The target is ClpS, the adapter protein of the ATP-dependent Clp protease, from Rhizobiaceae: MANDTTLKPTTKPKLERPKLYKVMLLNDDYTPREFVIMVLKAVFRMSEEAGYRVMMTAHKMGTSVVMVAAKDIAETKAQEAVDLAKAADFPLMFITEPEE

Our starting binder is an antibody Fv: VH: EVQLQQSGAELVKPGASVKLSCKASGYNFNIYHMHWVKQRPGRGLEWIGRIYPYNGDTKYNLKFKSKATLTVDKPSSTAYMQLSSLTSEDSAVYYCARLLNRFPRVFAYWGQGTTLTVSS VL: QAVVTQESALTTSPGETVTLTCRSSTGAITTSNYVNWVQEKPRHLFTGLIGGDFNRAPGVPARFSGSLIGNKAALTITGAQTEDEAIYFCALLTVRVTVFGGGTKLTVL

Predicted structure:
């Protein structure tokens, strides 16, 4: 007799929170302060005051969270910022990491 | 505390290559540039270049562009400088150095120096 | 390509004010050059004194100050001490390169 013991269906869709990514500003010892703030305003839509606080956090702690977003958005924004820095010949770096 | 510990003195023959090291401790190695500086007796300092350990990006003094190669090993927090096609003009003390930060932008940290003697 | 020029030697006395200068062959030195001042004492003891924003590095005595005077950068020691006898280098830091001067030997008698 044929028997079928391989059916272990999980039919319910799982309700999961979207996986989020942090965009992190890395401190560096060369990029001028005003350029860092300009990038934070232009790419990440920060006010001057918010940009200054993010920069100072990176200055003190080595890194600072710039935004949290879905992976594609986070990677696109980080790359836009890095490309601006590269065009100006600055070492300014933004990276992405999973949140949690 | 920030420390930069350089490799020991080297005695090498003309035409050879040598690889000098600078082991860093007490800070996040990946996000501070490492600079290399040459000093010959009775002469000033010459900046050789810098490397950003995070991505390996380098900038060189044009005088040293074909002489020096800067690399890093991030897991060991160690910067390297390879000098090629050595001549007596390469006999010097070599330093690694690091800026304090973006501001104040000052060469606050120096290795103890590595003496290189190129002699036949 | 910039050449950075310093006095080769200066002599002062304890308690006196002395000013060392640094000049660029390419024009006036400005804040965008991020002038550095570095002290060398015997046995290759290097100390960063002043950064490009004219702030002293931590632990550097207040008698050391940096400024721009005309087209040159200046390091002023107000009330020189005998332990200030050393070689002083200036450096210009740009995005791409750093250029050191030849150094000034300061004698304190």
């Amino acid at each position: 007799m044929a028997n079928d013991t391989t059916l272990k269906p999980t039919t319910k869709p799982k309700l999961e929170r979207p996986k989020l990514y942090k965009v992190m500003l890395l401190n560096d010892d060369y990029t001028p302060r005003e350029f860092v703030i300009m990038v934070l305003k232009a790419v990440f839509r920060m006010s001057e005051e918010a940009g200054y606080r993010v920069m100072m956090t990176a200055h003190k702690m080595g890194t600072s969270v710039v935004m949290v977003a879905a992976k594609d958005i986070a990677e696109t924004k980080a790359q836009e910022a890095v490309d601006l820095a590269k065009a100006a010949d600055f070492p300014l770096m933004f990276i992405t990491e999973p949140e949690e | 505390e920030v420390q930069l510990q350089q490799s020991g003195a080297e005695l090498v023959k003309p035409g050879a290559s040598v690889k000098l090291s600078c082991k860093a401790s007490g800070y996040n190695f990946n996000i501070y540039h490492m600079h290399w500086v040459k000093q010959r007796p009775g002469r000033g300092l010459e900046w050789i270049g810098r490397i950003y350990p995070y991505n390996g990006d380098t900038k060189y003094n044009l005088k040293f562009k074909s002489k020096a190669t800067l690399t890093v090993d991030k897991p060991s927090s160690t910067a390297y400088m390879q000098l090629s096609s050595l001549t007596s003009e390469d006999s010097a003390v070599y330093y690694c150095a690091r800026l304090l930060n973006r501001f104040p932008r000052v060469f606050a940290y120096w290795g103890q120096g590595t003496t290189l003697t190129v002699s036949s | 390509q910039a050449v950075v020029t310093q006095e080769s030697a200066l002599t002062t006395s304890p308690g006196e004010t002395v000013t060392l200068t640094c000049r660029s062959s390419t024009g006036a030195i400005t804040t965008s050059n991020y002038v550095n001042w570095v002290q060398e004492k015997p046995r290759h003891l290097f100390t960063g004194l002043i950064g490009g924003d004219f702030n002293r590095a931590p632990g550097v005595p207040a008698r050391f100050s940096g400024s721009l005077i005309g087209n040159k950068a200046a390091l002023t020691i107000t009330g020189a001490q005998t332990e200030d006898e050393a070689i002083y280098f200036c450096a210009l830091l740009t995005v791409r390169v750093t250029v050191f001067g030849g150094g000034t030997k300061l004698t304190v008698l």

Numbering runs sequentially along each chain, and residues without a heavy-chain or light-chain label belong to the target. All the structures and effects we will see are computed, and none has been confirmed by experiment.

The site centers on a target loop running from N27 to P32, which includes the acidic pair D28 and D29 and the aromatic Y30. Around it lie helical residues R33, M55, M56 and H59, strand residues L26, T63 and I95, and a second loop carrying D89, F90 and P91. The three heavy-chain CDRs make most of the starting contacts, while CDR-L3 reaches Y30 and that second loop. We compare each design with the parent sequence, meaning the best one so far.

## Design 1: CDR-H2 and CDR-H3

We begin with heavy-chain R50K/Y52P/N55R/F103V. In that order, the original residues hydrogen-bond to target Y30, hydrogen-bond to the N27 backbone, graze M93, and rest against R33, M56 and H59.

The result is a large predicted loss. No reliable binding arrangement emerges, so we have no new contacts to read and cannot single out a mutation.

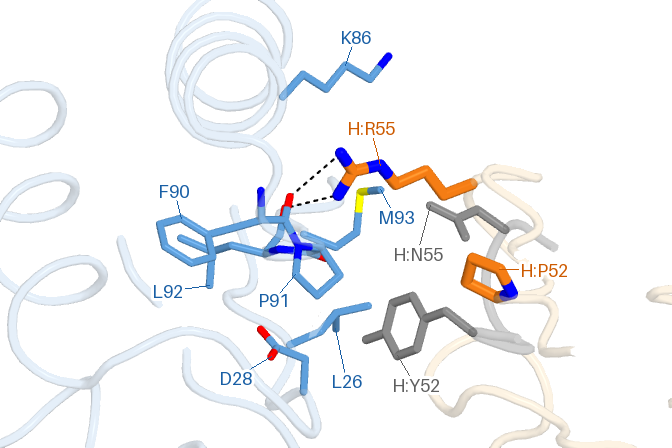
Heavy-chain N55R and Y52P near target D28, P91 and M93, with old side chains in gray, new ones in orange and target residues in blue. These views use one predicted model apiece and draw its polar contacts as dashes; the text follows the consensus of the predictions, so the two can differ.

## Design 2: Heavy-chain 31 and 104

Next comes heavy-chain I31F/P104I. The isoleucine lies against target L26, N27 and G62, while the CDR-H3 proline has no lasting contact.

This pair is expected to enhance affinity, and it becomes the parent sequence. Heavy-chain F31 meets the same neighbors, and heavy-chain R102 adds contacts with D29, V36 and M55. The ring may cover its patch better, or removing proline may let CDR-H3 settle; we cannot separate the two.

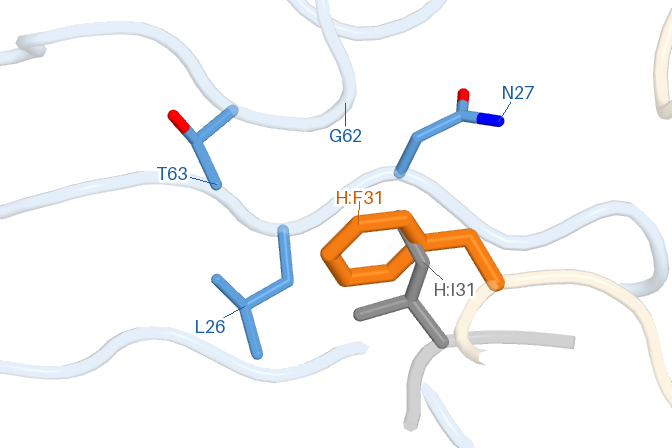
Heavy-chain I31F beside target L26, N27, G62 and T63.

## Design 3: Heavy-chain 105

Heavy-chain R105M replaces an arginine that hydrogen-bonds to the backbone of target Y30 and touches P32.

Predicted affinity is essentially unchanged, and we keep the parent sequence. Methionine gives up the hydrogen bond but lies against both Y30 and P32, so nonpolar contact may compensate.

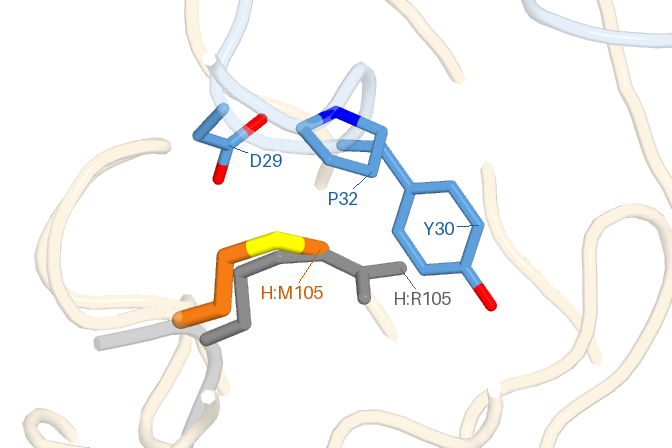
Heavy-chain R105M with target D29, Y30 and P32.

## Design 4: CDR-H2 and CDR-L3

Here heavy-chain R50M/Y52P/Y54W joins light-chain V95I. The heavy-chain residues contact target Y30, N27 and D28, and L26, respectively; the valine sits against D89 and F90.

We get a large predicted loss. Heavy-chain M50 still reaches Y30, but heavy-chain P52 loses touch with the target, heavy-chain W54 shifts to D28, and light-chain I95 only skims the surface. Proline removes a hydrogen bond and may distort CDR-H2, although it shares suspicion with the other mutations.

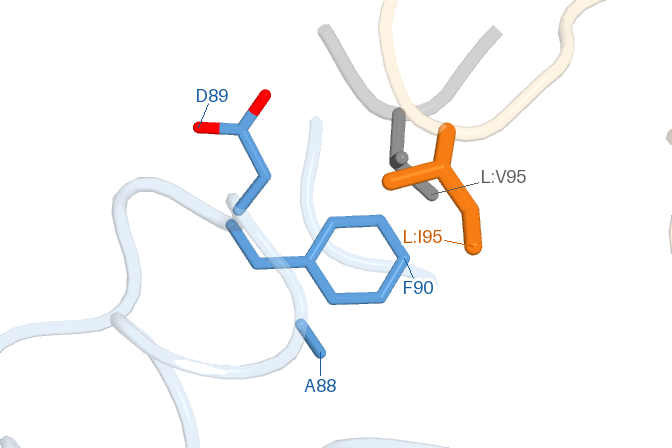
Light-chain V95I near target A88, D89 and F90.

## Design 5: Heavy-chain 101

Now consider heavy-chain N101D, at a CDR-H3 position resting against target H59.

The mutation brings a predicted gain, and we carry it forward. Aspartate touches the same histidine, so the contacts do not explain the gain. A negative charge might suit this spot, beside a histidine and within an arginine-rich binder loop.

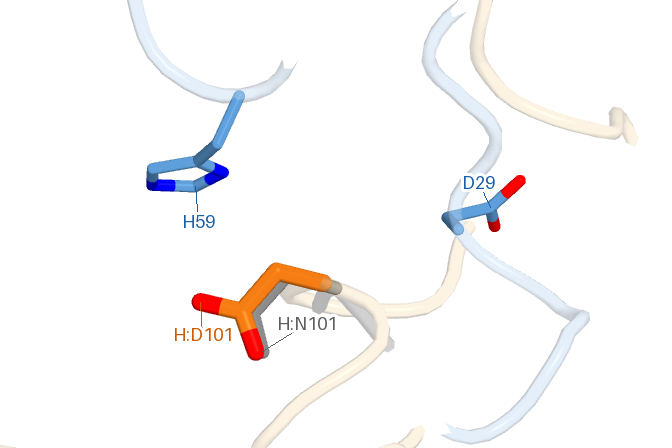
Heavy-chain N101D with target D29 and H59.

## Design 6: CDR-H1 and the light chain

We combine heavy-chain Y32R with light-chain A57V/L93I/V97T. The tyrosine leans on target D29. The alanine has no persistent contact, and the other two just brush Y30.

The combination is expected to enhance affinity and becomes our parent sequence. Heavy-chain R32 forms a salt bridge with D29 and hydrogen-bonds to both the backbone and side chain of H59. Nearby, heavy-chain N28 gains a hydrogen bond to the M61 backbone. The new light-chain residues hardly touch the target, making arginine the likeliest contributor, though it was not introduced alone.

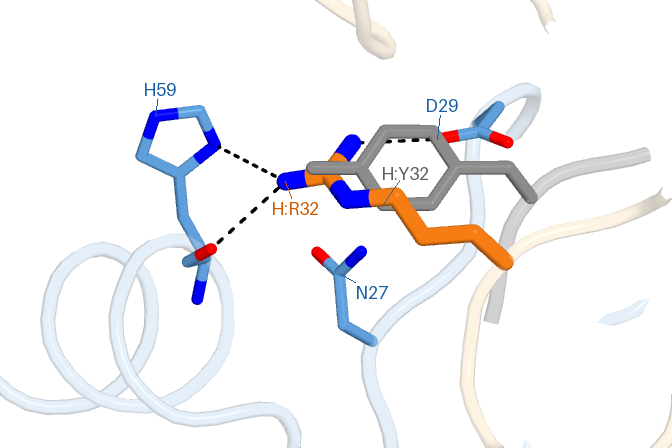
Heavy-chain Y32R among target N27, D29 and H59.

## Design 7: Heavy-chain 33

Heavy-chain H33M changes a histidine that touches target Y30 and hydrogen-bonds through its own backbone to D29.

This time there is a predicted loss. Methionine keeps the backbone bond but turns toward D28 and P91, while hydrogen bonds from heavy-chain N28, R32 and R50 disappear. Histidine probably helps hold its neighbors in register.

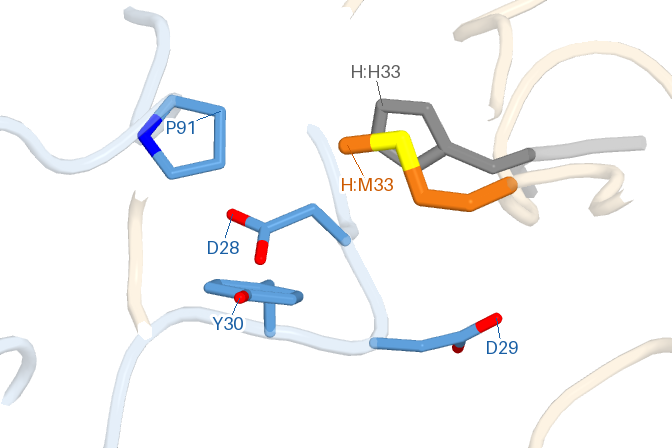
Heavy-chain H33M with target D28, D29, Y30 and P91.

## Design 8: Heavy-chain 32

What about heavy-chain R32K? The arginine currently links target D29 and H59.

Lysine is expected to reduce affinity. It touches D29 without a salt bridge and makes neither hydrogen bond to H59. Positive charge alone seems insufficient: arginine's longer reach and branched guanidinium can engage both partners at once.

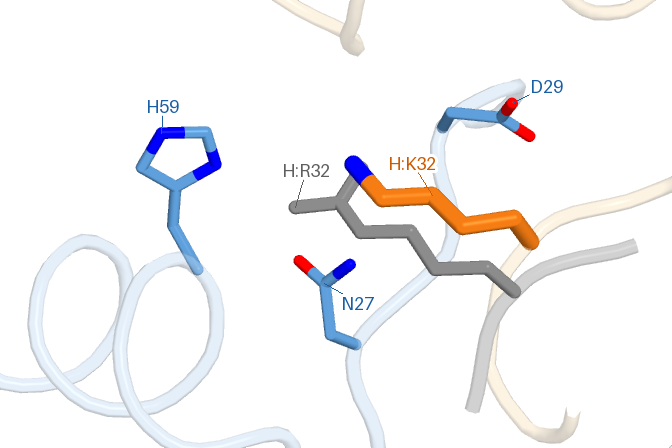
Heavy-chain R32K among target N27, D29 and H59.

## Design 9: Three arginines and a threonine

This design joins heavy-chain R32Q/R50F/R102Y to light-chain T94W. The first arginine links target D29 and H59, and the second hydrogen-bonds to Y30, which the threonine grazes. The third makes a salt bridge with D28 and hydrogen-bonds to N27 and the D28 and T31 backbones.

A large predicted loss follows. Heavy-chain Q32 hydrogen-bonds to D29, and the new aromatic residues all find contacts, but both salt bridges are gone. Added bulk apparently cannot replace charge pairing with this acidic loop.

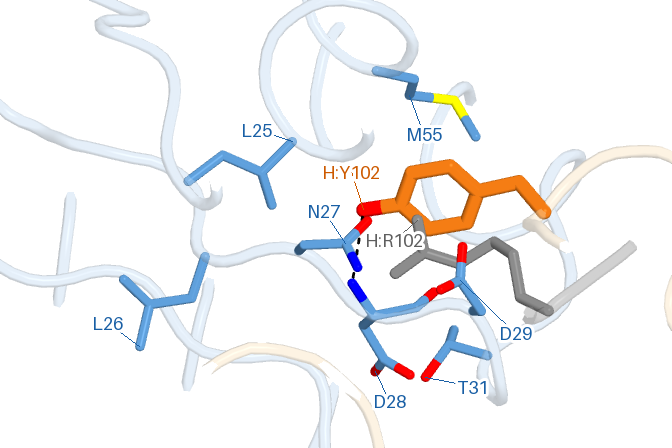
Heavy-chain R102Y near target N27, D28, D29, T31 and M55.

## Design 10: Across the heavy-chain loops

In heavy-chain N28E/R32M/N55D/F103P, the first three original residues contact the target M61 backbone, D29 and H59, and, lightly, M93. The phenylalanine covers R33, M55, M56 and H59.

These mutations are expected to reduce affinity sharply, and the modelled complex is too uncertain to interpret. Adding two acids while removing an arginine plausibly suits the acidic site poorly, but the cause remains open.

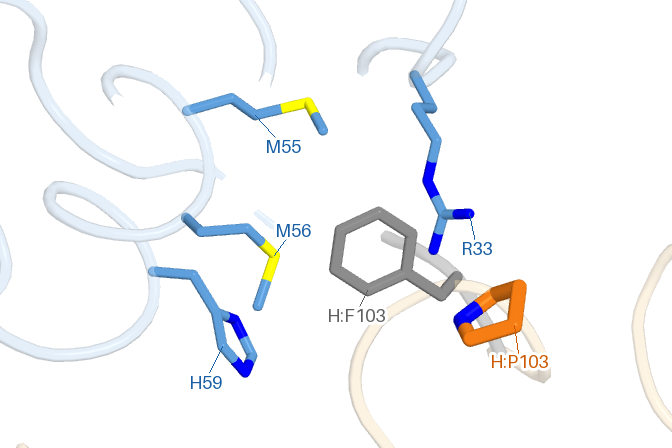
Heavy-chain F103P with target R33, M55, M56 and H59.

## Design 11: Heavy-chain 103 and light-chain 93

We pair heavy-chain F103E with light-chain I93Y. The phenylalanine spans the target's helical patch, and the isoleucine scarcely reaches Y30.

The predicted loss is large. Glutamate makes a salt bridge with R33, and tyrosine hydrogen-bonds to D89. However, the contacts with M55, M56 and H59 vanish, as does the salt bridge from heavy-chain R32. New polar bonds seem a poor trade for these, and methionines generally favor a nonpolar partner.

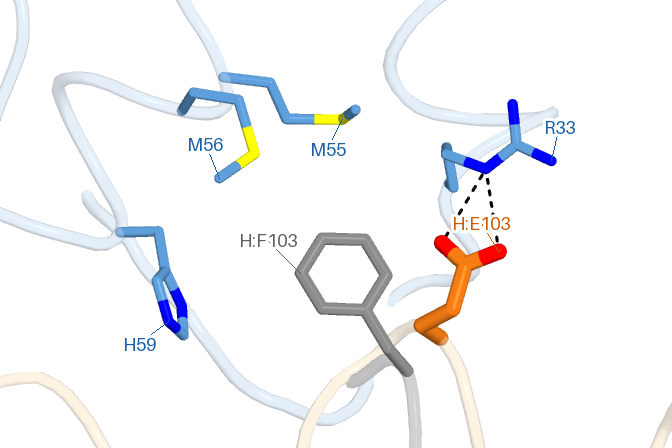
Heavy-chain F103E facing target R33, M55, M56 and H59.

## Design 12: Heavy-chain 50, 54, 101 and 102

Take heavy-chain R50I/Y54F/D101E/R102K. The original residues contact, in order, target Y30, L26 and I95, H59, and the loop around D28.

Together they are expected to reduce affinity greatly. Phenylalanine preserves its contacts and glutamate adds a hydrogen bond to H59, but isoleucine cannot hydrogen-bond to Y30. Lysine keeps the backbone bonds to D28 and T31 while losing the N27 bond and the D28 salt bridge. The two arginine replacements are the likeliest causes.

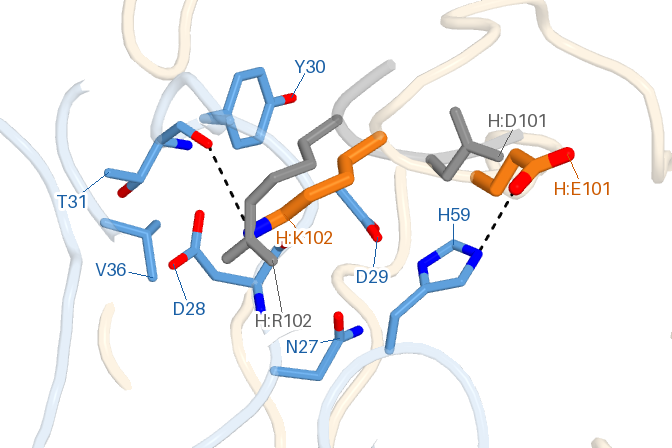
Heavy-chain R102K and D101E near target N27, D28, T31 and H59.

## Design 13: Heavy-chain 102

Heavy-chain R102H changes only the arginine that ties together target N27, D28 and T31.

We see a predicted loss. Histidine lies along D29 through R33 and hydrogen-bonds to R33, but the original polar network disappears, and heavy-chain F103 leaves both methionines. A shorter, mostly neutral side chain probably cannot anchor CDR-H3 as well.

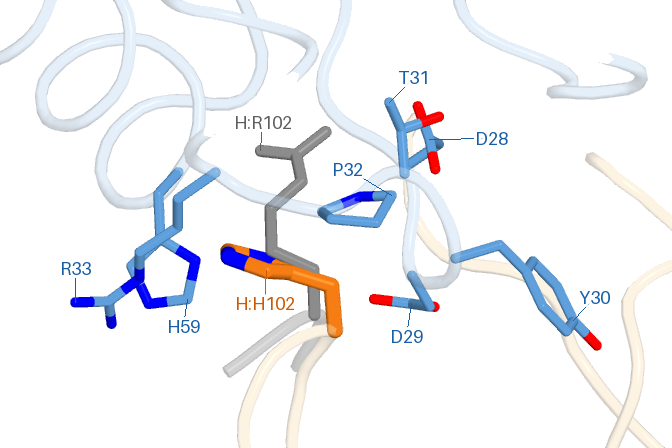
Heavy-chain R102H along target D28 through R33, with H59.

## Design 14: Heavy-chain 31 and 32

Heavy-chain F31W/R32S alters two neighbors. The phenylalanine covers target L26, G62 and T63 and bonds through its backbone to N27, while the arginine links D29 and H59.

This pair gives a large predicted loss. Tryptophan covers the same patch without the backbone bond, and serine hardly reaches D29. Given design 8, losing arginine probably explains much of this, leaving tryptophan's own effect uncertain.

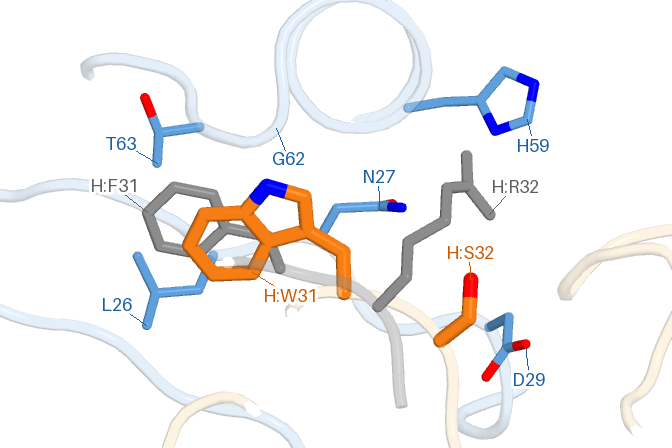
Heavy-chain F31W and R32S with target L26, N27, D29, H59, G62 and T63.

## Design 15: CDR-H1 and CDR-L3

Now heavy-chain N28R/F31Y/R32Y accompanies light-chain V95L. The heavy-chain residues engage the target M61 backbone, the L26 patch, and D29 with H59; the valine touches Y30 and P91.

Affinity is expected to fall steeply. The new heavy-chain residues still touch M61, the L26 patch and D29, but without their predecessors' hydrogen bonds or salt bridge, and leucine moves to F90. Proximity alone seems insufficient for CDR-H1.

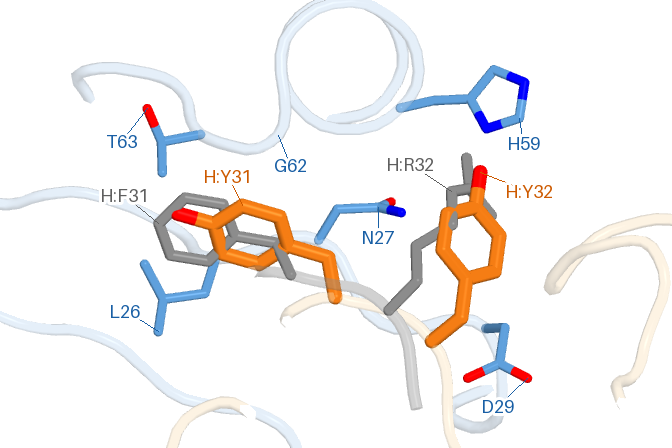
Heavy-chain F31Y and R32Y with target L26, N27, D29, H59, G62 and T63.

## Design 16: Both CDR3 loops

Here we have heavy-chain L99V/F103K with light-chain I93V/R96N. The leucine touches target D29 and Y30, and the phenylalanine covers the helical patch. The isoleucine brushes Y30, and the arginine forms a salt bridge with D89.

The outcome is a large predicted loss. Heavy-chain K103 abandons the methionines and puts positive charge beside R33, where repulsion is likely. Heavy-chain V99 also loses Y30, and light-chain N96 keeps only a hydrogen bond to D89, so several costs may add up.

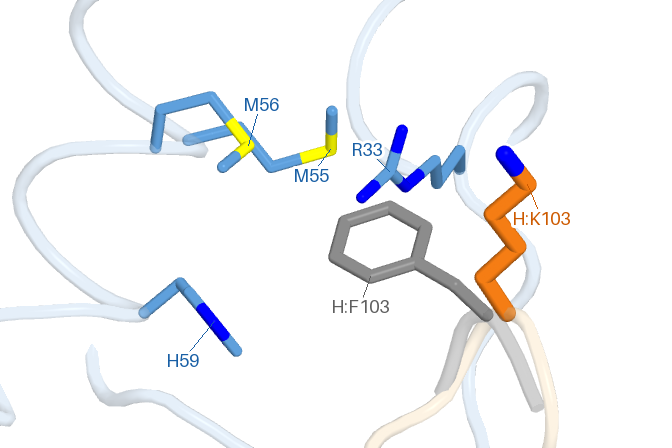
Heavy-chain F103K facing target R33, M55, M56 and H59.

## Design 17: Three lysines and a threonine

Heavy-chain N28K/R32K/L99K comes with light-chain V95T. The original residues engage, in order, the target M61 backbone, D29 and H59, D29 and Y30, and Y30 and P91.

This set is expected to reduce affinity substantially. Heavy-chain K32 again touches D29 without a salt bridge, and the other replacements make only glancing contacts. Even near an acidic loop, extra positive charge seems to need the right geometry.

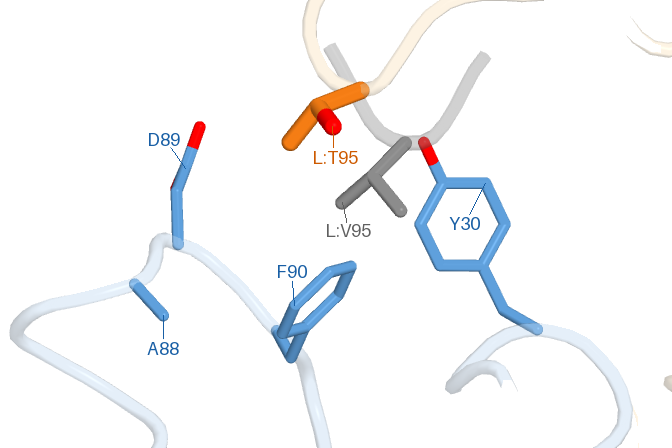
Light-chain V95T near target Y30, A88, D89 and F90, with the old binder superimposed on the new pose.

## What the predictions favor

The best sequence overall is design 6: VH: EVQLQQSGAELVKPGASVKLSCKASGYNFNFRHMHWVKQRPGRGLEWIGRIYPYNGDTKYNLKFKSKATLTVDKPSSTAYMQLSSLTSEDSAVYYCARLLDRFIRVFAYWGQGTTLTVSS VL: QAVVTQESALTTSPGETVTLTCRSSTGAITTSNYVNWVQEKPRHLFTGLIGGDFNRVPGVPARFSGSLIGNKAALTITGAQTEDEAIYFCALITVRTTVFGGGTKLTVL

It carries heavy-chain I31F/Y32R/N101D/P104I and light-chain A57V/L93I/V97T, giving a large predicted gain over the start and a confidently modelled interface.

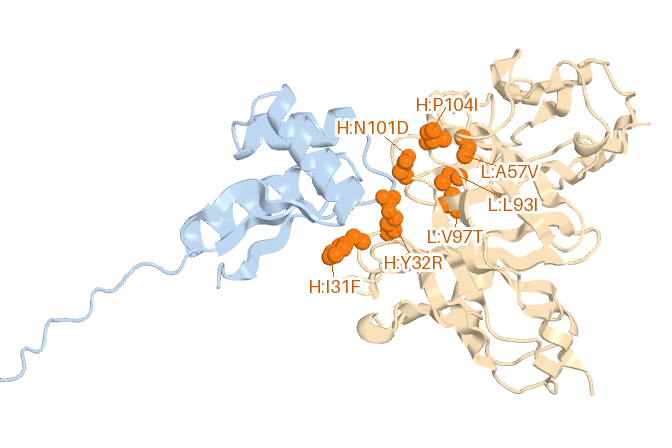
The final complex, with the target in pale blue, the binder in pale orange and side chains that differ from the start as orange spheres.

Above all, the predictions favor two arginines on the acidic loop: heavy-chain R32 linking target D29 to H59, and heavy-chain R102 holding N27, D28 and T31. Single mutations also support histidine at heavy-chain 33 and aspartate at heavy-chain 101, while heavy-chain 105 accepts arginine or methionine.

Evidence from combined mutations is less direct. It favors phenylalanine at heavy-chain 31 over the L26 patch and at heavy-chain 103 over M55 and M56. It also supports keeping heavy-chain R50 and L99 and light-chain V95 around Y30, heavy-chain Y52 at the N27 backbone, and light-chain R96 opposite D89.

The predictions argue against proline at heavy-chain 52, either charge at heavy-chain 103, and replacing the arginine at heavy-chain 32 or 102, even with lysine.